# Varying a nanobody against a Desulfovibrio helix-hairpin-helix protein

A glutamate in a short loop between two helices marked the modelled binding site on the target, a helix-hairpin-helix domain-containing protein from Desulfovibrio. Around it lay small nonpolar side chains and several arginines.

Target sequence: MAAPLPDVTPLRPGLFRSCGSALTADLHALGITCVGEVRRAEPDALYATLCRLSGPQDICVLDQLRCVVEQARDPACPPEWRDWFWWSRRRKADDVPLLSPVPEDAHAR

Starting nanobody: QLQLVESGGGLVQAGGSMRLSCAASRNIIDYVTGWHRQAPGKQRELVAKIFQEYINYADSVKGRFTISRDNTKNTVYLQMNSLKVEDTAVYYCAARTALGFDEYWGQGTQVTVSS

In silico complex, binder last:
Amino acid sequence: MAAPLPDVTPLRPGLFRSCGSALTADLHALGITCVGEVRRAEPDALYATLCRLSGPQDICVLDQLRCVVEQARDPACPPEWRDWFWWSRRRKADDVPLLSPVPEDAHAR
Amino acid sequence: QLQLVESGGGLVQAGGSMRLSCAASRNIIDYVTGWHRQAPGKQRELVAKIFQEYINYADSVKGRFTISRDNTKNTVYLQMNSLKVEDTAVYYCAARTALGFDEYWGQGTQVTVSS
Repeated sequence: MAAPLPDVTPLRPGLFRSCGSALTADLHALGITCVGEVRRAEPDALYATLCRLSGPQDICVLDQLRCVVEQARDPACPPEWRDWFWWSRRRKADDVPLLSPVPEDAHAR
Repeated sequence: QLQLVESGGGLVQAGGSMRLSCAASRNIIDYVTGWHRQAPGKQRELVAKIFQEYINYADSVKGRFTISRDNTKNTVYLQMNSLKVEDTAVYYCAARTALGFDEYWGQGTQVTVSS
């Protein structure tokens, strides 16, 4: 089993997959400078705060924040969860309205 | 200090519906709020959470459960449809700030789905 990084470990670009220099700088600007602070954070609220303080952000930043927080919380997470594309696909699947069993051609056009 | 009080739990037949409510003692606009559940002998798991327009569901409930929040009533709801026996658990309301320094939990409400 992978051991979790110590809480005091400084956050640096590449420490987590999908977290390069730009996202690391964003996290630093939010006051998150170590792994313990990442582990504790709520990614959706971080994204909203970043948008409020720095202007609109690409939605992929939300996917990256969810990815990085999960890696910090679960060092044994599946390898595909360390790629923000997995989180992007999950978000897009959640956003698609679930279709009822009624005929869909009633809604076409 | 934030107090969370769940209500709406009880006994329901499989295939049925139930709505849980979580009343907060004060404004929750800056909190990520949601529901966790714990079945006997299992680890507590996230069910759903909501912050502004951002919503997350556990895969096991996606399409069956809907989380919503009414900030004017300081209340979080969980609408549970198409209930299954495996949904039987104690459901806990939770609230956390963005940086996670403040974290609050309700006492839980039992949901029992009978076949």

Structures and outcomes were computed rather than measured, with each change in binding inferred from the score a structure predictor gave the interface. Residues are numbered sequentially along each chain, not by an antibody scheme. Every mutation was in the nanobody, and each mutant was compared with the parent sequence, the best design up to that point.

## Arg96Tyr/Ala98Val

In CDR3, Arg96 formed a salt bridge with that target glutamate, Glu42, and a hydrogen bond to the backbone of target Arg40. Ala98 bonded backbone to backbone with Glu42 and rested against target Ala45. The mutant was far inferior by the score. It could not be placed reliably, leaving no contacts to interpret.

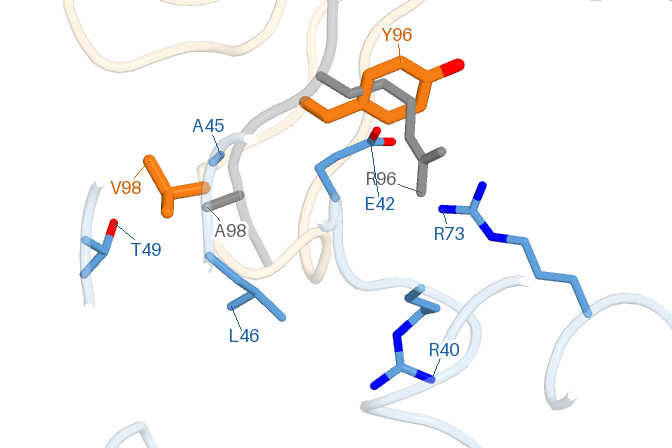
Arg96Tyr/Ala98Val near target Arg40, Glu42 and Ala45, with old side chains gray, new ones orange and target residues blue. Here and below, any dashes link polar atoms that lie close in one sampled model; a bond that most other predictions lack is treated as absent in the text.

## Asn56Thr/Arg96Lys

Asn56 in CDR2 hydrogen-bonded to target Asp44, while Arg96 paired with target Glu42. By the score, this mutant was superior, and it became the parent sequence. In a shifted pose, Thr56 bonded to target Arg66, and Lys96 kept the salt bridge but lost the bond to target Arg40. Keeping the positive charge probably made lysine tolerable, though neither mutation could be credited alone.

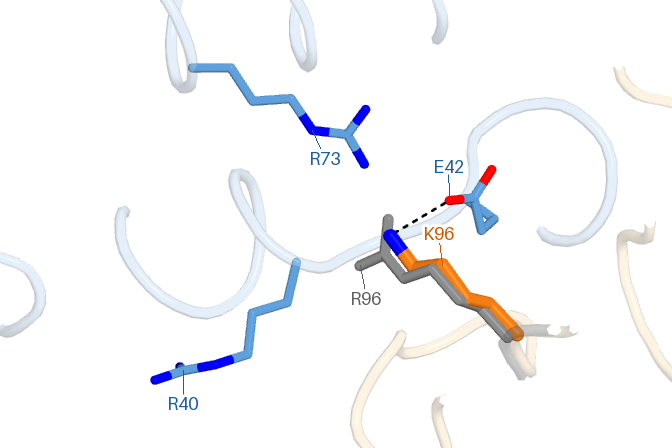
Arg96Lys beside target Arg40, Glu42 and Arg73.

## Asp102Glu

Asp102 in CDR3 had no steady contact with the target. Lengthening it by one carbon proved superior by the score, and the mutation was carried forward. The pose shifted, but Glu102 also lacked a steady partner, so the contacts did not explain the gain.

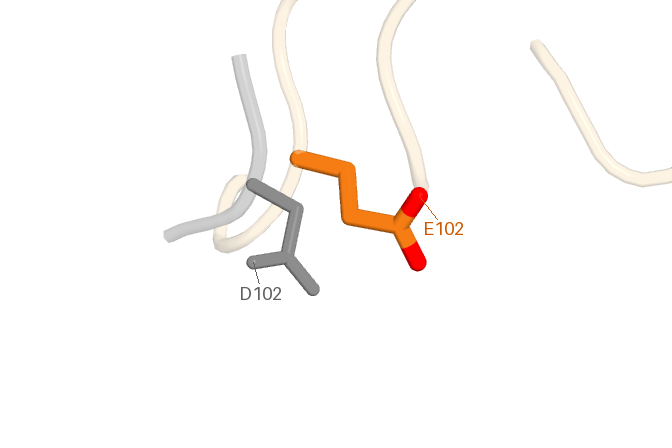
Asp102Glu, with no target residue near enough to draw.

## Gln52Glu/Lys96Arg

Gln52 in CDR2 only grazed target Ala48, and Lys96 paired with target Glu42. The score rated the mutant superior, so both mutations entered the parent sequence. Glu52 gained a salt bridge with target Arg52, and the restored Arg96 again reached the backbone of target Arg40. Arginine's branched tip can engage more partners than lysine's amine, but either mutation might have supplied the gain.

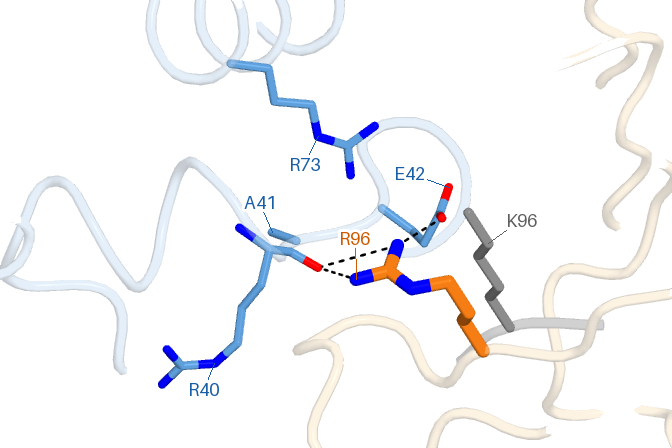
Lys96Arg with target Arg40, Ala41, Glu42 and Arg73.

## Thr97Val

Thr97 in CDR3 made only marginal contact with target Glu42. Exchanging its hydroxyl for a methyl was far inferior by the score, and no dependable pose emerged. The hydroxyl may have helped shape the loop, since its target contact hardly accounted for the loss.

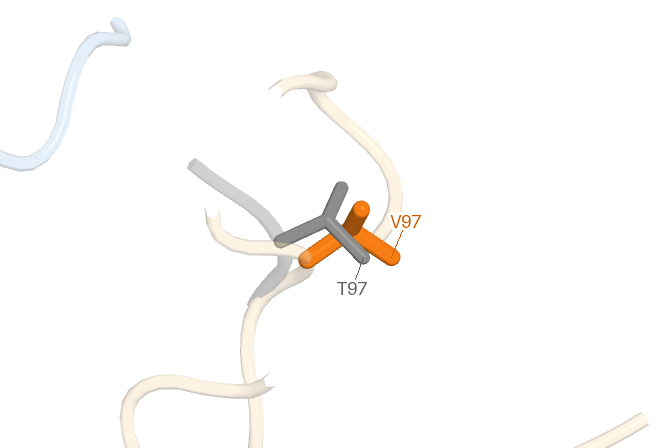
Thr97Val, with no target residue within drawing distance.

## Phe51Val

Phe51 in CDR2 lay across target Ala45 and Ala48. Valine was inferior by the score. It touched target Asp44 instead, while the nanobody's Val32 picked up Ala45. The smaller side chain probably covered the alanine patch less well than a flat ring.

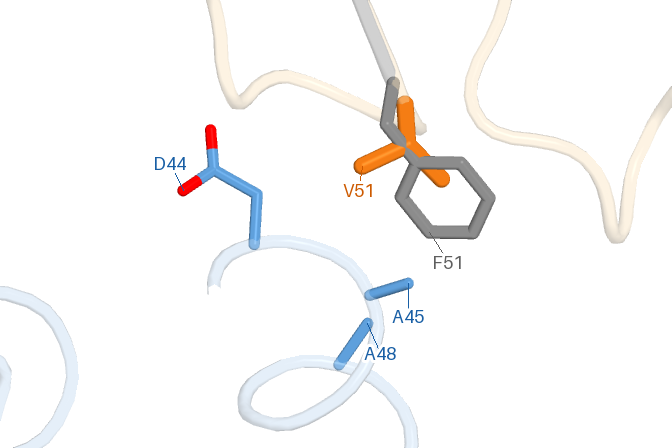
Phe51Val beside target Asp44, Ala45 and Ala48.

## Phe51Glu/Ile55Gln

Phe51 covered the same two alanines, and Ile55, also in CDR2, brushed target Asp44 and Arg66. This pair came out far inferior by the score, without a trustworthy pose. A carboxylate on a nonpolar patch near Asp44 could have been costly, although its effect was not isolated.

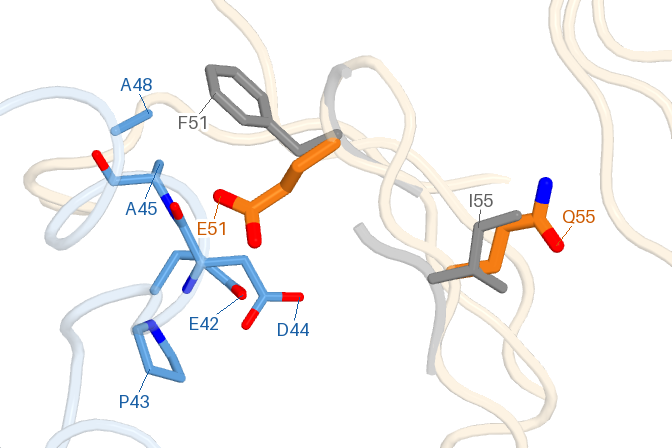
Phe51Glu/Ile55Gln laid onto the earlier design's pose, near target Asp44, Ala45 and Ala48.

## Val32His/Thr56Glu

Val32 in CDR1 sat against target Glu42, while Thr56 by now only skimmed target Asp44 and Arg66. The result was far inferior by the score, and its placement was uncertain. Histidine may have crowded Glu42, or Asp44 may have repelled the new glutamate.

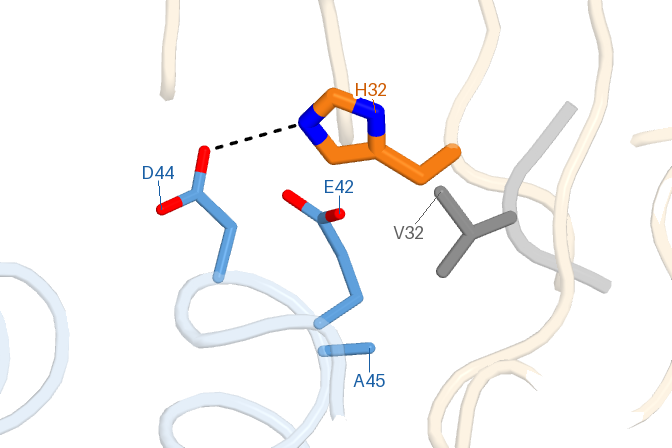
Val32His near target Glu42, Asp44 and Ala45.

## Arg96Tyr

Arg96 engaged target Glu42 and the Arg40 backbone, close to the like charge of target Arg73. Tyrosine alone made the design far inferior by the score. Its ring still touched Glu42, but the salt bridge and hydrogen bond were gone. Those interactions apparently outweighed any repulsion from Arg73.

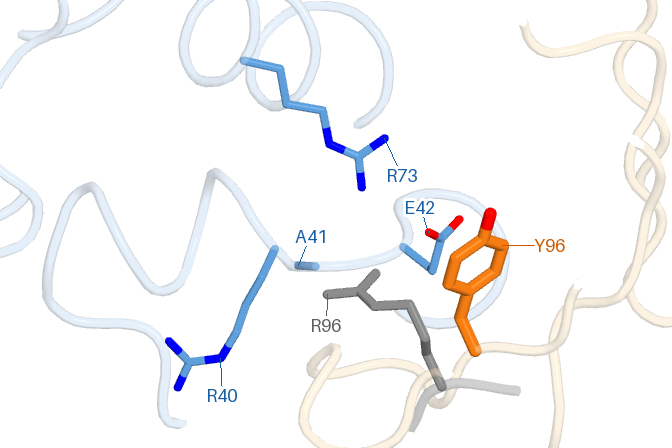
Arg96Tyr among target Arg40, Ala41, Glu42 and Arg73.

## Glu52Arg/Thr97Lys

The nanobody's Glu52 paired with target Arg52, and Thr97 lightly touched target Glu42. By the score, the mutant was far inferior, and the prediction left its pose unresolved. Reversing the charge probably set arginine against arginine, while losing Thr97 may have unsettled CDR3.

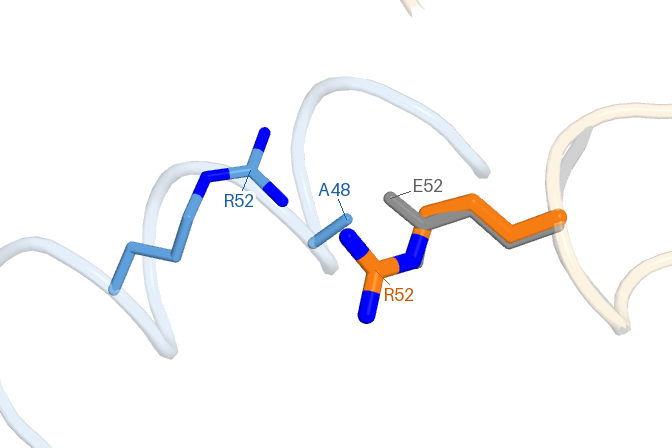
Glu52Arg laid onto the earlier design's pose, near target Ala48 and Arg52.

## Glu52Asp/Arg96Tyr

Glu52 and Arg96 formed salt bridges with target Arg52 and Glu42, respectively. Replacing both was far inferior by the score and yielded no reliable complex. Aspartate has a shorter reach than glutamate, but the tyrosine alone could have explained the drop.

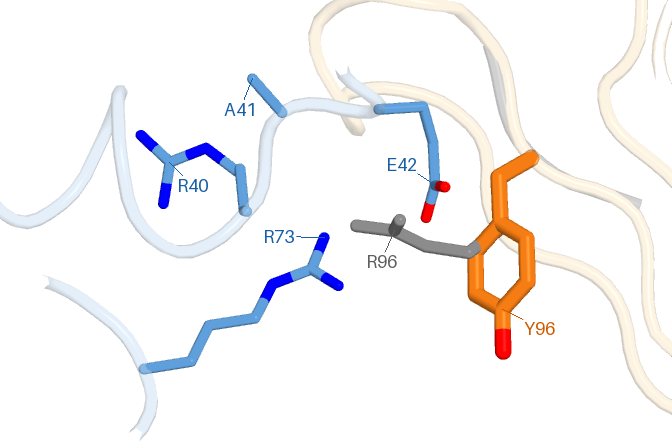
Arg96Tyr beside target Arg40, Glu42 and Arg73.

## Phe51Ile/Leu99Glu

Phe51 covered target Ala45 and Ala48. Leu99 in CDR3 leaned on target Ile32 and by now made a backbone hydrogen bond to target Arg40. The score judged this mutant far inferior. The pose moved, Ile51 met target Asp44 and Ala45, and Glu99 kept only glancing contacts. A charge probably suited the nonpolar Ile32 poorly, and losing the ring may have added to the cost.

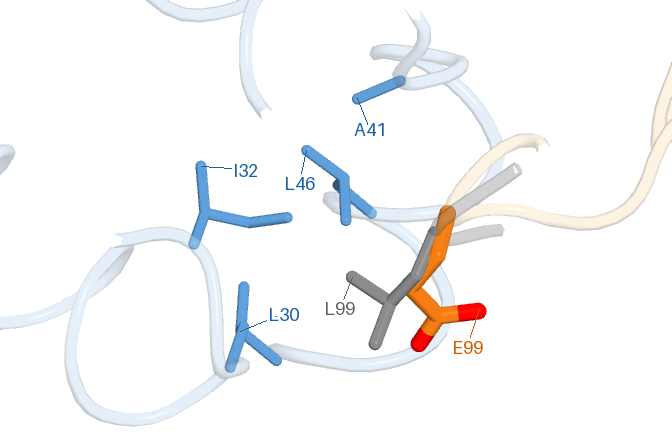
Leu99Glu near target Leu30, Ile32, Ala41 and Leu46.

## Ala58Phe/Arg96Tyr

Ala58 in CDR2 scarcely reached target Arg90, while Arg96 linked target Glu42 and Arg40. The combination was far inferior by the score. In an altered pose, Phe58 had no steady partner and Tyr96 lay against target Glu42 and Arg109. The new packing apparently could not replace arginine's polar bonds.

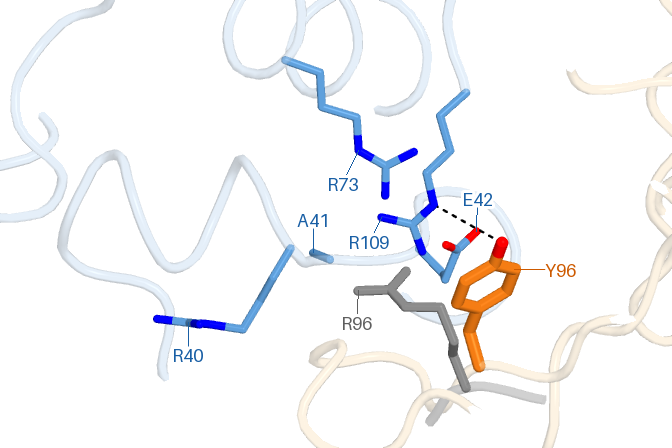
Arg96Tyr with target Arg40, Glu42, Arg73 and Arg109.

## Ile55Leu/Thr56Val

Ile55 and Thr56 both brushed target Asp44 and Arg66. Their replacements were inferior by the score. Val56 kept both faint contacts and Leu55 only that with Arg66, while the nanobody's Leu99 lost its backbone bond to target Arg40. The cost may therefore have been indirect.

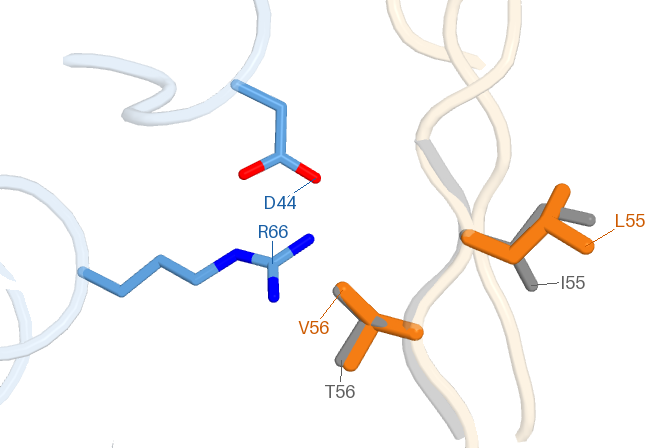
Ile55Leu/Thr56Val beside target Asp44 and Arg66.

## Ile29Thr/Arg96Tyr

Ile29 in CDR1 had no lasting target contact, whereas Arg96 bonded to target Glu42 and Arg40. This mutant ranked far inferior by the score. Thr29 found no steady partner either, and Tyr96 merely rested on Glu42, making the lost arginine the likelier cause.

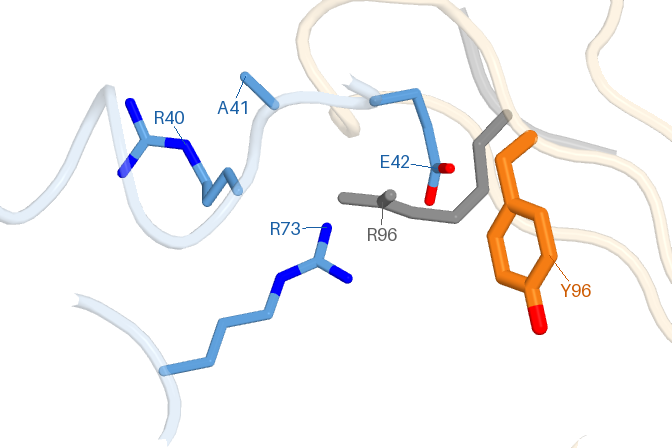
Arg96Tyr near target Arg40, Ala41 and Glu42.

## Phe51Tyr/Ala98Val

Phe51 and Ala98 shared target Ala45, with Phe51 also covering target Ala48 and Ala98 bonding to the target's Glu42 backbone. By the score, the mutant was inferior. These contacts survived and Val98 added target Leu46, but the nanobody's Leu99 lost its bond to target Arg40. Extra bulk at either position may have nudged CDR3.

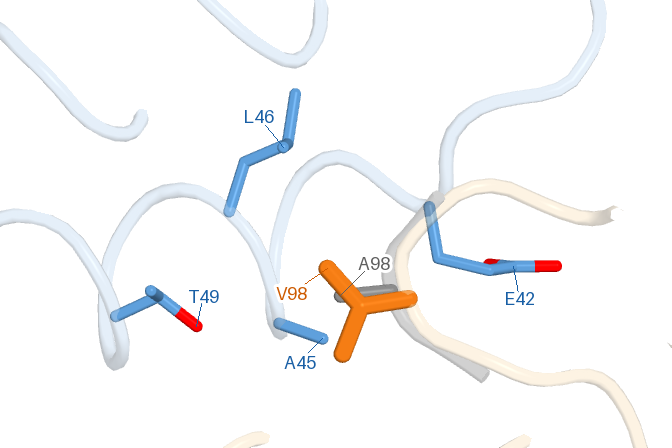
Ala98Val with target Glu42, Ala45, Leu46 and Thr49.

## Ile55Thr/Arg96Tyr

Ile55 grazed target Asp44 and Arg66, and Arg96 engaged target Glu42 and Arg40. The pair proved far inferior by the score. Thr55 kept the light contacts, Tyr96 only pressed against Glu42, and Leu99's backbone bond to target Arg40 disappeared. Losing arginine probably dominated again.

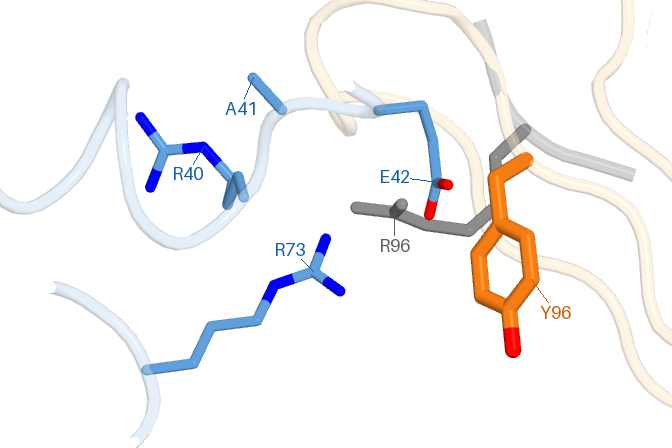
Arg96Tyr alongside target Arg40, Glu42 and Arg73.

## Ala98Tyr/Leu99Gln

Ala98 met target Glu42 and Ala45, and Leu99 met target Ile32 and Arg40. Changing both gave a far inferior design by the score. Tyr98 added target Leu46 and Thr49, but the pose shifted, Gln99 left Ile32, and the nanobody's Tyr57 lost its backbone bond to target Arg90. The added bulk may have displaced the binder, while glutamine probably replaced leucine's nonpolar surface poorly.

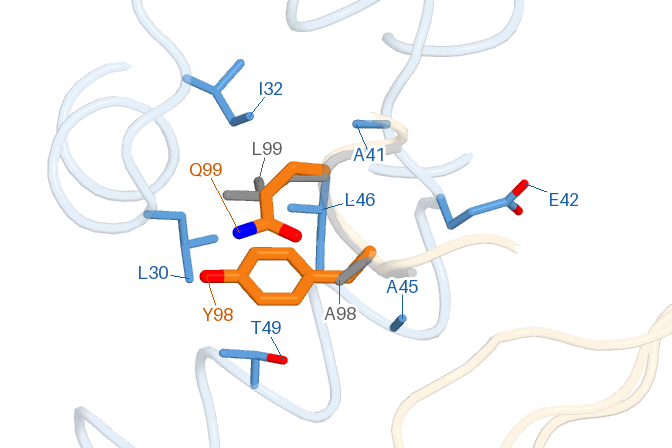
Ala98Tyr/Leu99Gln near target Ile32, Glu42, Ala45, Leu46 and Thr49.

## Gln52Glu/Asn56Thr/Asp102Glu

The best design overall carried these three mutations, with position 96 returned to arginine. It was far superior to the start by the score, and its interface was predicted with confidence.

Final nanobody: QLQLVESGGGLVQAGGSMRLSCAASRNIIDYVTGWHRQAPGKQRELVAKIFEEYITYADSVKGRFTISRDNTKNTVYLQMNSLKVEDTAVYYCAARTALGFEEYWGQGTQVTVSS

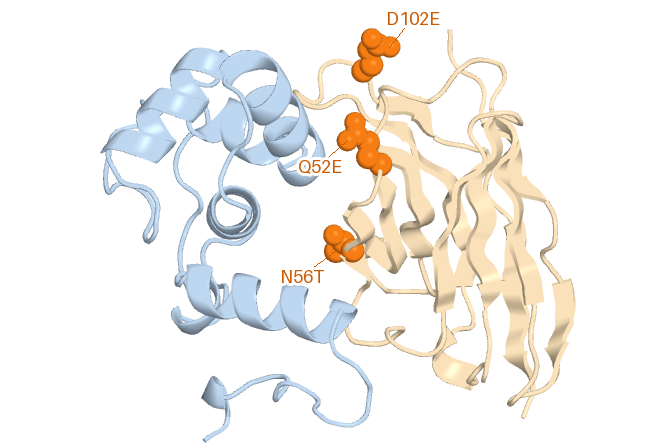
The final complex, with the target pale blue, the nanobody pale orange and the Gln52Glu/Asn56Thr/Asp102Glu side chains as orange spheres.

## What the target wanted from a binder

The predictions favored a binder that surrounded target Glu42, with salt bridges from Arg96 and Lys49, packing from Val32 and a backbone bond from Ala98. Position 96 called for a positive side chain: lysine appeared in an improved design, whereas every mutant with tyrosine there fell far behind.

Nonpolar surfaces were best matched by Phe51 over target Ala45 and Ala48, and by Leu99 against target Ile32. Glu52 complemented target Arg52, though its contribution and that of Thr56 were never isolated. Glu102 and Thr97 were favored for reasons the contacts left open. The binder's Tyr54, Tyr57, Asp59, Lys62 and Phe101 completed the modelled interface but, like Lys49, were never varied.

The predictions argued most directly against tyrosine at binder position 96 and valine at 97 or 51. Paired mutations also suggested avoiding bulk at 32 or 98, negative charge at 51, polar side chains at 99 and a positive charge facing target Arg52.